Designing a nanobody against a ThsB TIR-like domain

The target is a TIR-like domain-containing ThsB protein from Methanobacteriaceae, named for the Thoeris antiphage defence system.

Target sequence: MLDLFPEENKTWKLFVSYPVDSQDYNTFMERLSTATEAFKWVDITDTGDNFSEKIADCDALIVLSGLWDSNKDKISEHINYAQTFDKAIIIIRPYGAEEIPLDLQEVATKVVGWNTACIVDAILIAINGEDYEFLM

Starting nanobody, the binder: QVQLQESGGGLVQAGGSLRLSCVASGRISSSTAMVWFRQAPGKERKFVAAIRGGRIAYAESVKGRFTISRDNAKNTVHLQMNSLKPEDTAVYYCHSSRRPGNERYWGKGTQVTVSS

In silico complex, binder last:
Amino acid sequence: MLDLFPEENKTWKLFVSYPVDSQDYNTFMERLSTATEAFKWVDITDTGDNFSEKIADCDALIVLSGLWDSNKDKISEHINYAQTFDKAIIIIRPYGAEEIPLDLQEVATKVVGWNTACIVDAILIAINGEDYEFLM
Amino acid sequence: QVQLQESGGGLVQAGGSLRLSCVASGRISSSTAMVWFRQAPGKERKFVAAIRGGRIAYAESVKGRFTISRDNAKNTVHLQMNSLKPEDTAVYYCHSSRRPGNERYWGKGTQVTVSS
């Protein structure tokens, strides 16, 4: 029988798809730092030789879609590994945009804007499934 | 509940071949990710190869030498390892994961030793 209660002390491992020193990356990290204390997370992003290991180990891949146009090759590589490992793929929309590129729409588990609570909900639902909502 | 059992490990000379198998004892769909990892003595566990449906991925260090395949009828995943090198010496682990639900299962591992 599957455990219907999520692990209370789970620290969620997030891999943020490239580049990690961007304005959008820093904003994403700031937003998550203000998330509810019940949402525990760690950034395991590593763009070095071990990126595939980190994606294999992550709970979710985060794609900041505002960075897509300038980073398609690297982000696509990360997405391909995430799809092979069956990882949740959360796409964050650019500020003020209602749409994301079709290539990202086709791979997204969830698409969400920059609201912190919505980001946390999208991550948890993408990892655990739609039924997770009923436990929150 | 899924239990994973690896087999096919052993001692082989450099340049030789081995074929590992991982049999799952529970329901595993073709959409479930099946992954081989390996752990050398004193080192962290490393990704080797993965298969999910029609998608396959390999670690750079094994591309062209290793081949992963799946036999859904027998609920089994294979790793064909050719042109083996001493640096391939490790315990090889079979791993399955399923989303949603974040279910993850590990086998107990099978030792591969490649002599120079």

The site on the target includes helical residues around Glu53 and from Asn80 to Phe85, the loop from Asp86 to Ala88, and the stretch from Ala126 to Gly129. Numbering is sequential along each chain and follows no antibody scheme. Every structure and outcome here is a computed prediction, plausible but never measured. Each mutant is compared with the template, the best design so far.

1. Is complex formation predicted to be favoured or disfavoured by R99D? Strongly disfavoured. The binder's Arg99, in CDR3, forms a salt bridge with target Asp86, hydrogen-bonds to the Ala126 backbone and lies against Lys87, Ala88 and Ile127. The mutant has no reliable pose, probably because aspartate lacks that reach and brings negative charge toward Asp86.

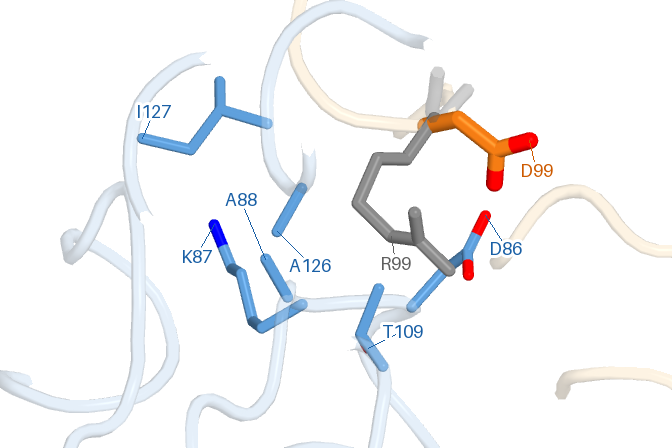
R99D laid onto the template's pose near target Asp86, Lys87 and Ile127, with the old side chain gray, the new one orange and target residues blue. Throughout, dashed lines are the polar contacts of just the one model drawn; a bond that most other predictions lack is treated as absent in the text.

2. Does P100V strengthen predicted binding? No, it stays about the same. The binder's Pro100, in CDR3, rests on target Gly129, whereas valine only grazes Asp86. Some neighbouring CDR3 contacts disappear while others form at target Ser52 and Tyr81, perhaps in compensation. The template keeps its proline.

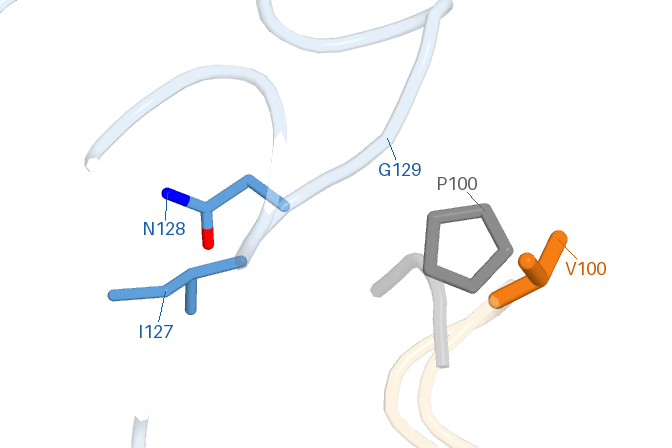
P100V beside target Ile127, Asn128 and Gly129.

3. If we swap in N102M, is the binder expected to hold on any differently? Yes, it loses hold badly, and no dependable pose emerges. The binder's Asn102, in CDR3, touches target Ile127. That contact alone hardly explains the loss, though a small polar residue may help shape the loop.

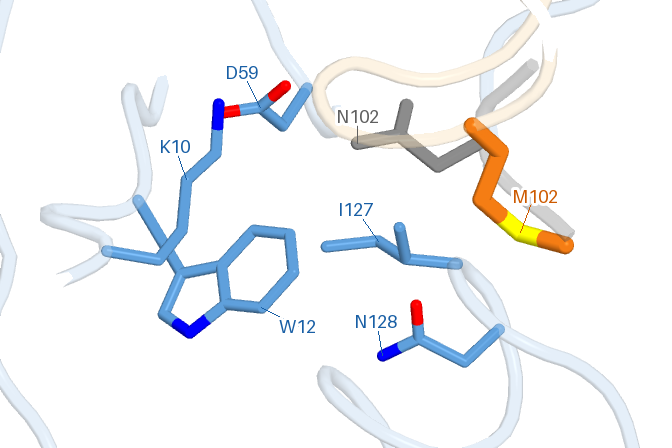
N102M laid onto the template's pose near target Asp59, Ile127 and Asn128.

4. How does predicted binding shift, if at all, with R52S+R104Y? It shifts downward. The binder's Arg52, in CDR2, pairs with target Asp86 and hydrogen-bonds to the Gln83 backbone, while serine barely reaches the surface. In CDR3, Tyr104 gives up arginine's salt bridge to target Asp59 and its bond to the Cys58 backbone, contacting Asp57 instead. Either lost charge pair could matter.

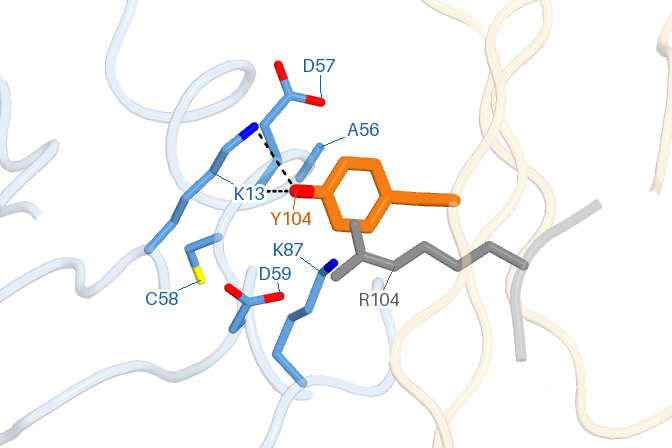
R104Y near target Asp57, Cys58, Asp59 and Lys87.

5. Would R52K+R98N be preferred over the template for engaging the target? No, the template is predicted to bind far better, and the mutant has no convincing pose. Lysine keeps the charge of the binder's Arg52 but lacks its forked, hydrogen-bonding tip. The binder's Arg98, in CDR3, only brushes target Asp86, yet its replacement may also contribute.

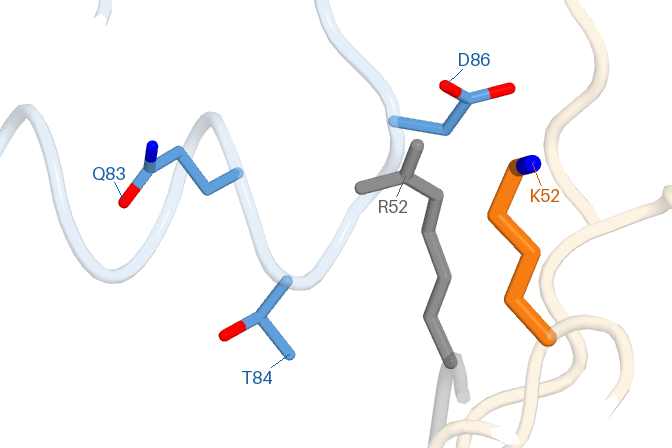
R52K near target Gln83, Thr84 and Asp86.

6. Does the model favour or disfavour complex formation with A33Q+R99S? It disfavours it heavily, finding no trustworthy pose. The binder's Ala33, in CDR1, sits against target Phe85, where glutamine may be too long. Serine at 99 also cannot supply arginine's salt bridge, so either substitution could be responsible.

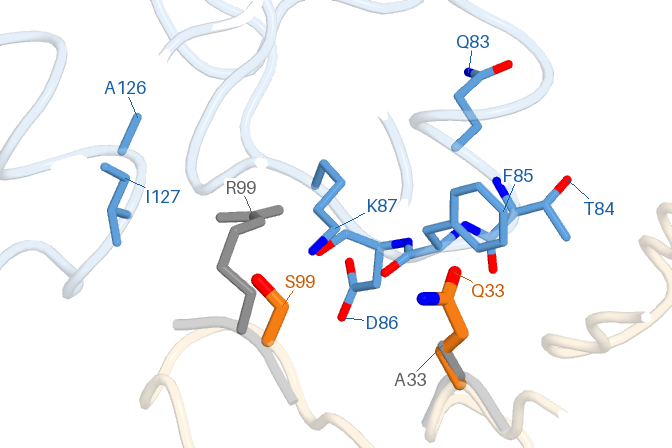
A33Q+R99S laid onto the template's pose near target Phe85, Asp86 and Ile127.

7. Does A57V strengthen the computed binding? Yes, and this mutant becomes the template. Both alanine and valine at this CDR2 position lie against target Tyr81 and Thr84, but valine's two extra methyl groups probably fill the space better. The binder's framework Phe47 also gains contact with target Ser52, while its Arg104 loses the bond to Cys58.

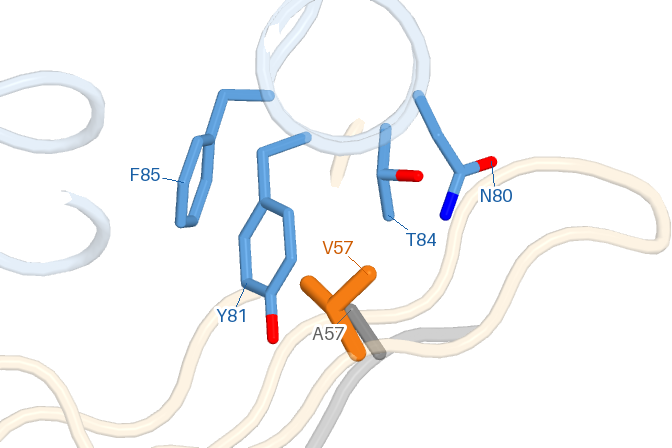
A57V among target Asn80, Tyr81, Thr84 and Phe85.

8. With V57A+P100A, is the binder predicted to hold on any differently? Yes, its hold weakens, so Val57 and Pro100 stay. The binder's Ala57 still meets target Tyr81 and Thr84, but undoes the previous gain in bulk. Its Ala100 drops the contact with target Gly129, and its Phe47 loses a backbone hydrogen bond to target Glu53.

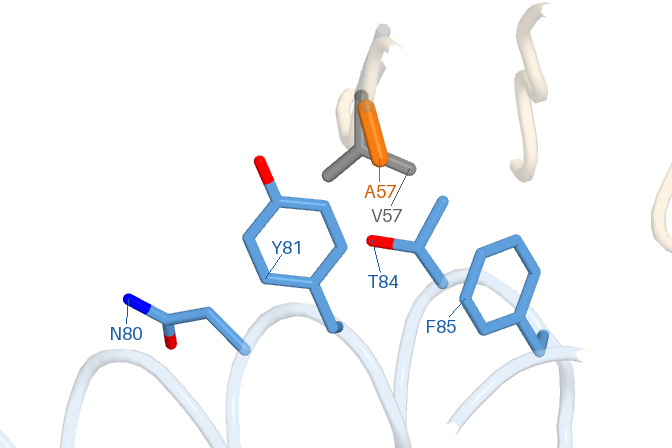
V57A among target Asn80, Tyr81, Thr84 and Phe85.

9. Which way, if any, does V35F+R99H move predicted binding? Downward. The binder's Phe35, in CDR1, touches target Phe85 as valine does. Its His99 hydrogen-bonds to target Asp86 and Thr109 but forfeits the salt bridge and the reach to Ala126 and Ile127. That loss is a plausible cause, although crowding by Phe35 cannot be excluded.

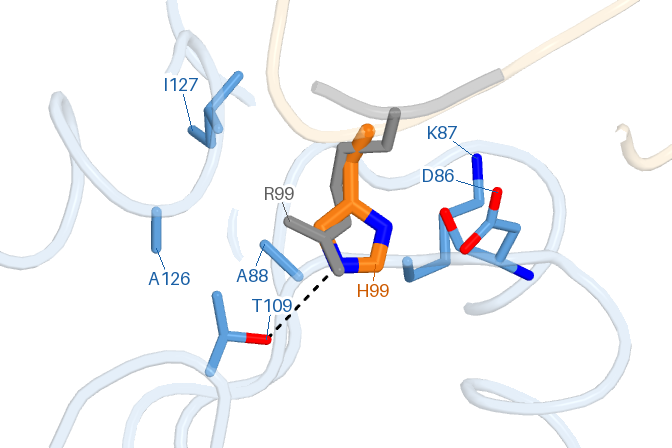
R99H near target Asp86, Thr109, Ala126 and Ile127.

10. Would the model prefer A33S+G53L over the template? No, neither is expected to bind better, and the template is unchanged. The binder's Ser33 keeps the contact with target Phe85 and adds a hydrogen bond to the Thr84 backbone. Its position 53, in CDR2, makes no lasting contact as glycine or leucine. An extra hydrogen bond does not guarantee a gain.

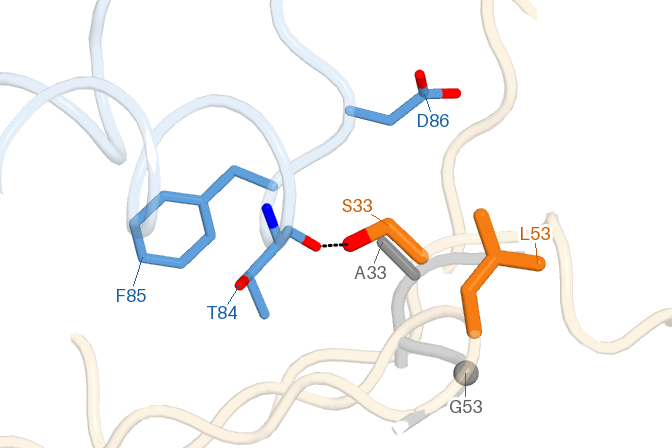
A33S+G53L near target Thr84, Phe85 and Asp86.

11. Is the predicted complex favoured or disfavoured by A33S+R55L? Favoured, and both substitutions enter the template. The binder's Ser33 again bonds to the target's Thr84 backbone. In CDR2, Leu55 lies against target Gln83 and Thr84 as arginine did, offering a compact nonpolar surface in place of a flexible charged one. The previous mutant hints that leucine matters more, but neither substitution is tested alone.

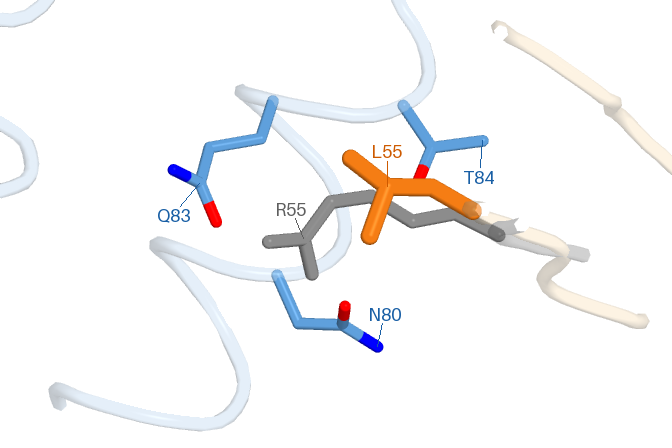
R55L beside target Asn80, Gln83 and Thr84.

12. Is R98W+R99T expected to strengthen binding? No, it gets much weaker. The binder's Trp98, like arginine, only skims target Asp86. Its Thr99 still hydrogen-bonds to Asp86 and touches target Ala88 and Ile127, but the salt bridge and the bond to Ala126 are gone. Hydrogen bonds seem a poor replacement for arginine's charge and length, though tryptophan may share the blame.

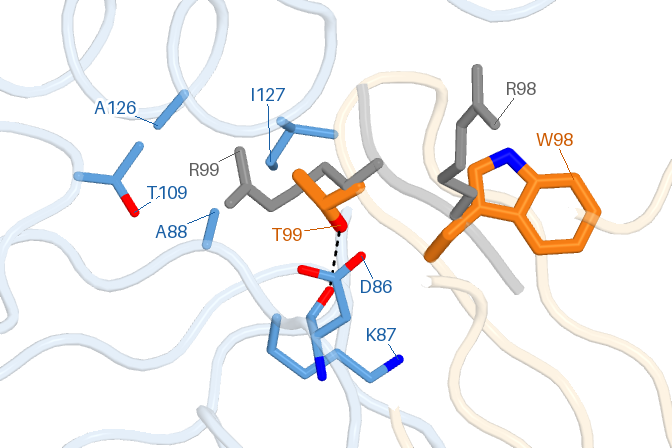
R98W+R99T near target Asp86, Ala88, Ala126 and Ile127.

13. If we swap in S33D+R104K, does the modelled hold change? Yes, it falls sharply, leaving no credible pose. Aspartate replaces the binder's Ser33 with a negative charge beside target Phe85 and near Asp86, probably a costly setting. Lysine at 104 could in principle keep arginine's salt bridge to target Asp59, which makes Asp33 the likelier, but unproven, cause.

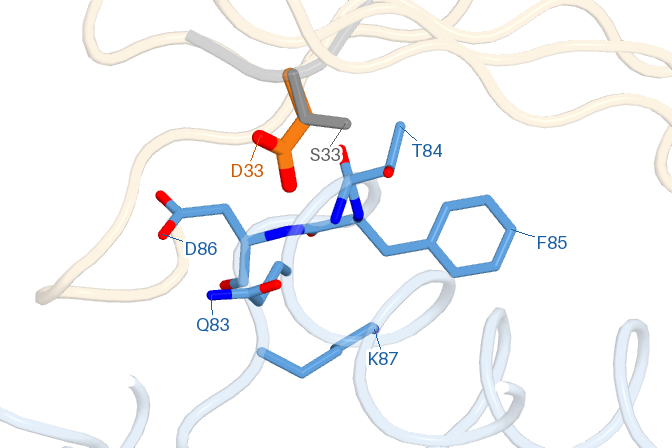
S33D laid onto the template's pose near target Thr84, Phe85 and Asp86.

14. How does computed binding shift, if at all, with S33Y+R98H? Steeply downward, again without a reliable pose. Tyrosine probably cannot fit where the binder's Ser33 nestles against target Thr84 and Phe85. Histidine replaces the binder's Arg98, which hardly meets the target, and its share in the loss is unknown.

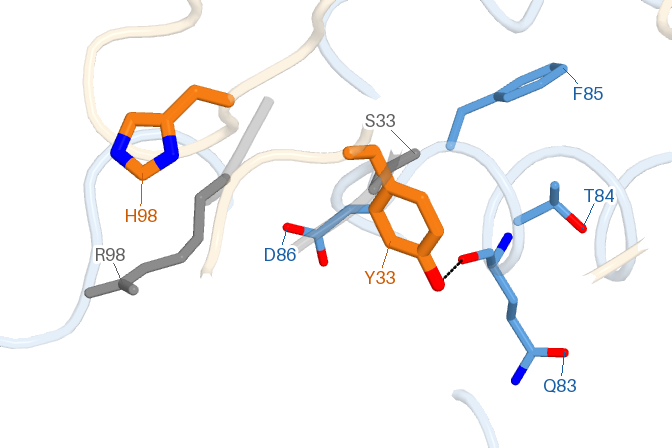
S33Y+R98H near target Gln83, Thr84, Phe85 and Asp86.

15. Would L55D be preferred over the template? No, the template is predicted to bind much better. The binder's Leu55 covers target Gln83 and Thr84, while aspartate makes no steady contact. New CDR3 contacts with target Phe85, Asp86 and Asp59 do not compensate. Both arginine and leucine offer hydrocarbon surface here, which a short, acidic side chain largely lacks.

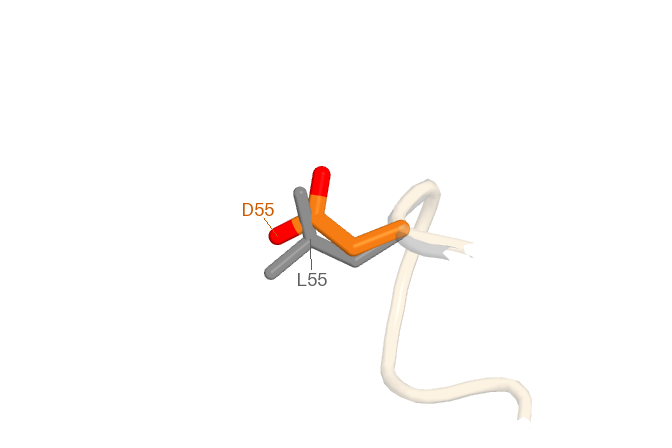
L55D with the template laid onto the mutant's pose, and no target residue near enough to be drawn.

16. Is complex formation expected to be favoured or disfavoured by R52P+L55F? Strongly disfavoured. The binder's Pro52 still touches target Thr84 but loses arginine's bonds to Gln83 and Asp86, and its Phe55 comes away from the target. Proline may distort CDR2 or the ring may fit poorly, and this pair cannot separate the two.

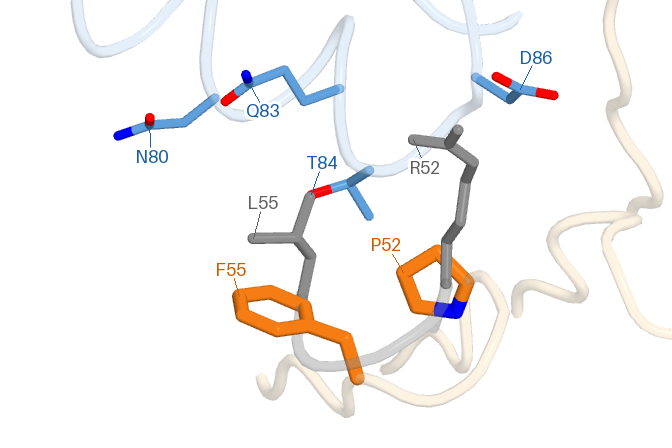
R52P+L55F near target Gln83, Thr84 and Asp86.

17. Does Y58F+P100L strengthen predicted binding? Yes, and both substitutions join the template. The binder's Phe58, in CDR2, keeps the hydrogen bond to target Tyr81, which uses the binder's backbone and needs no hydroxyl. Its Leu100 only grazes target Gly129, where proline rested on Asn128 and Gly129. Its Arg104 loses both the salt bridge to target Asp59 and an unfavourable closeness to Lys87. These contacts do not clearly explain the gain.

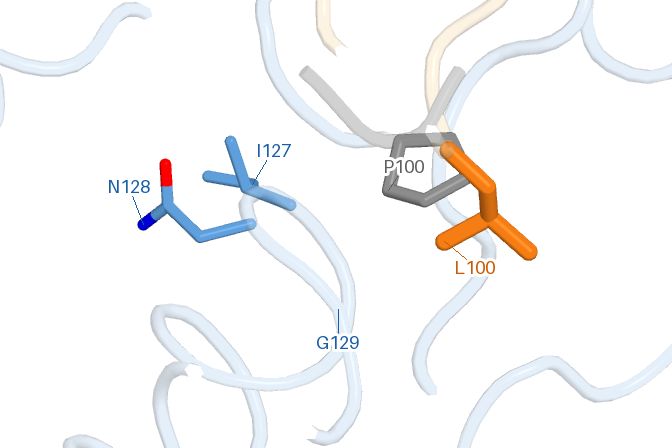
P100L beside target Ile127, Asn128 and Gly129.

18. With I51V+I56V, is the binder expected to hold on any differently? Not really, so the template keeps both isoleucines. These CDR2 residues only brush target Thr84 before and after, with Val56 also grazing target Asn80. Trimming a methyl group from such peripheral positions seems to matter little.

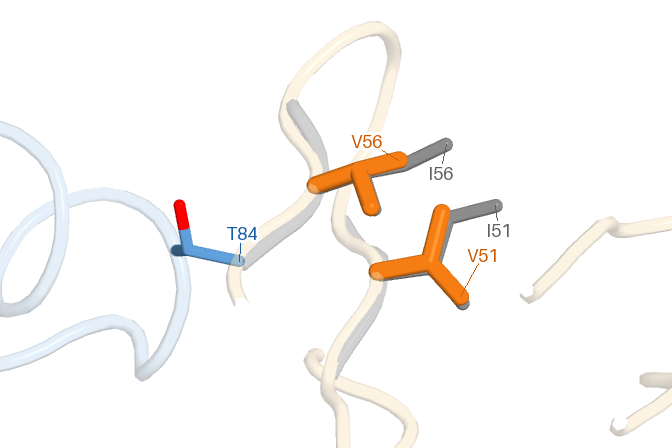
I51V+I56V near target Thr84.

The best design overall is mutant 17, carrying A33S+R55L+A57V+Y58F+P100L. It is predicted to bind far better than the starting nanobody, with a confidently modelled interface.

Final sequence: QVQLQESGGGLVQAGGSLRLSCVASGRISSSTSMVWFRQAPGKERKFVAAIRGGLIVFAESVKGRFTISRDNAKNTVHLQMNSLKPEDTAVYYCHSSRRLGNERYWGKGTQVTVSS

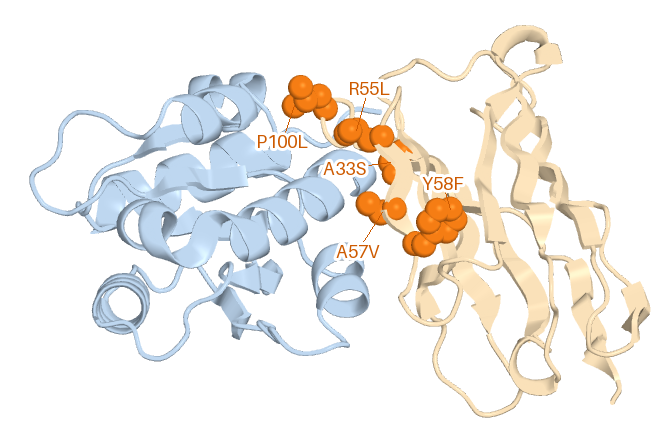
The whole final complex, with the target pale blue, the binder pale orange and side chains that differ from the start as orange spheres.

The predictions favour a binder that surrounds target Phe85 with Ser33, Val35, Phe47 and Ala50, and covers the neighbouring Tyr81, Gln83 and Thr84 with medium-sized aliphatic side chains, Leu55 and Val57. They favour arginines at binder positions 52 and 99, both paired with target Asp86, with Arg99 also reaching Ala126 and Ile127. The binder's Lys46 and Phe47 meet target Glu53, and its Phe58 backbone bonds to Tyr81, completing the modelled interface.

Binder positions 51, 53, 56 and 100 appear more tolerant. The predictions most directly disfavour aspartate at 55 or 99 and methionine at 102. Evidence from paired substitutions also argues against bulky or acidic residues at 33, and against replacing Arg52, even with lysine.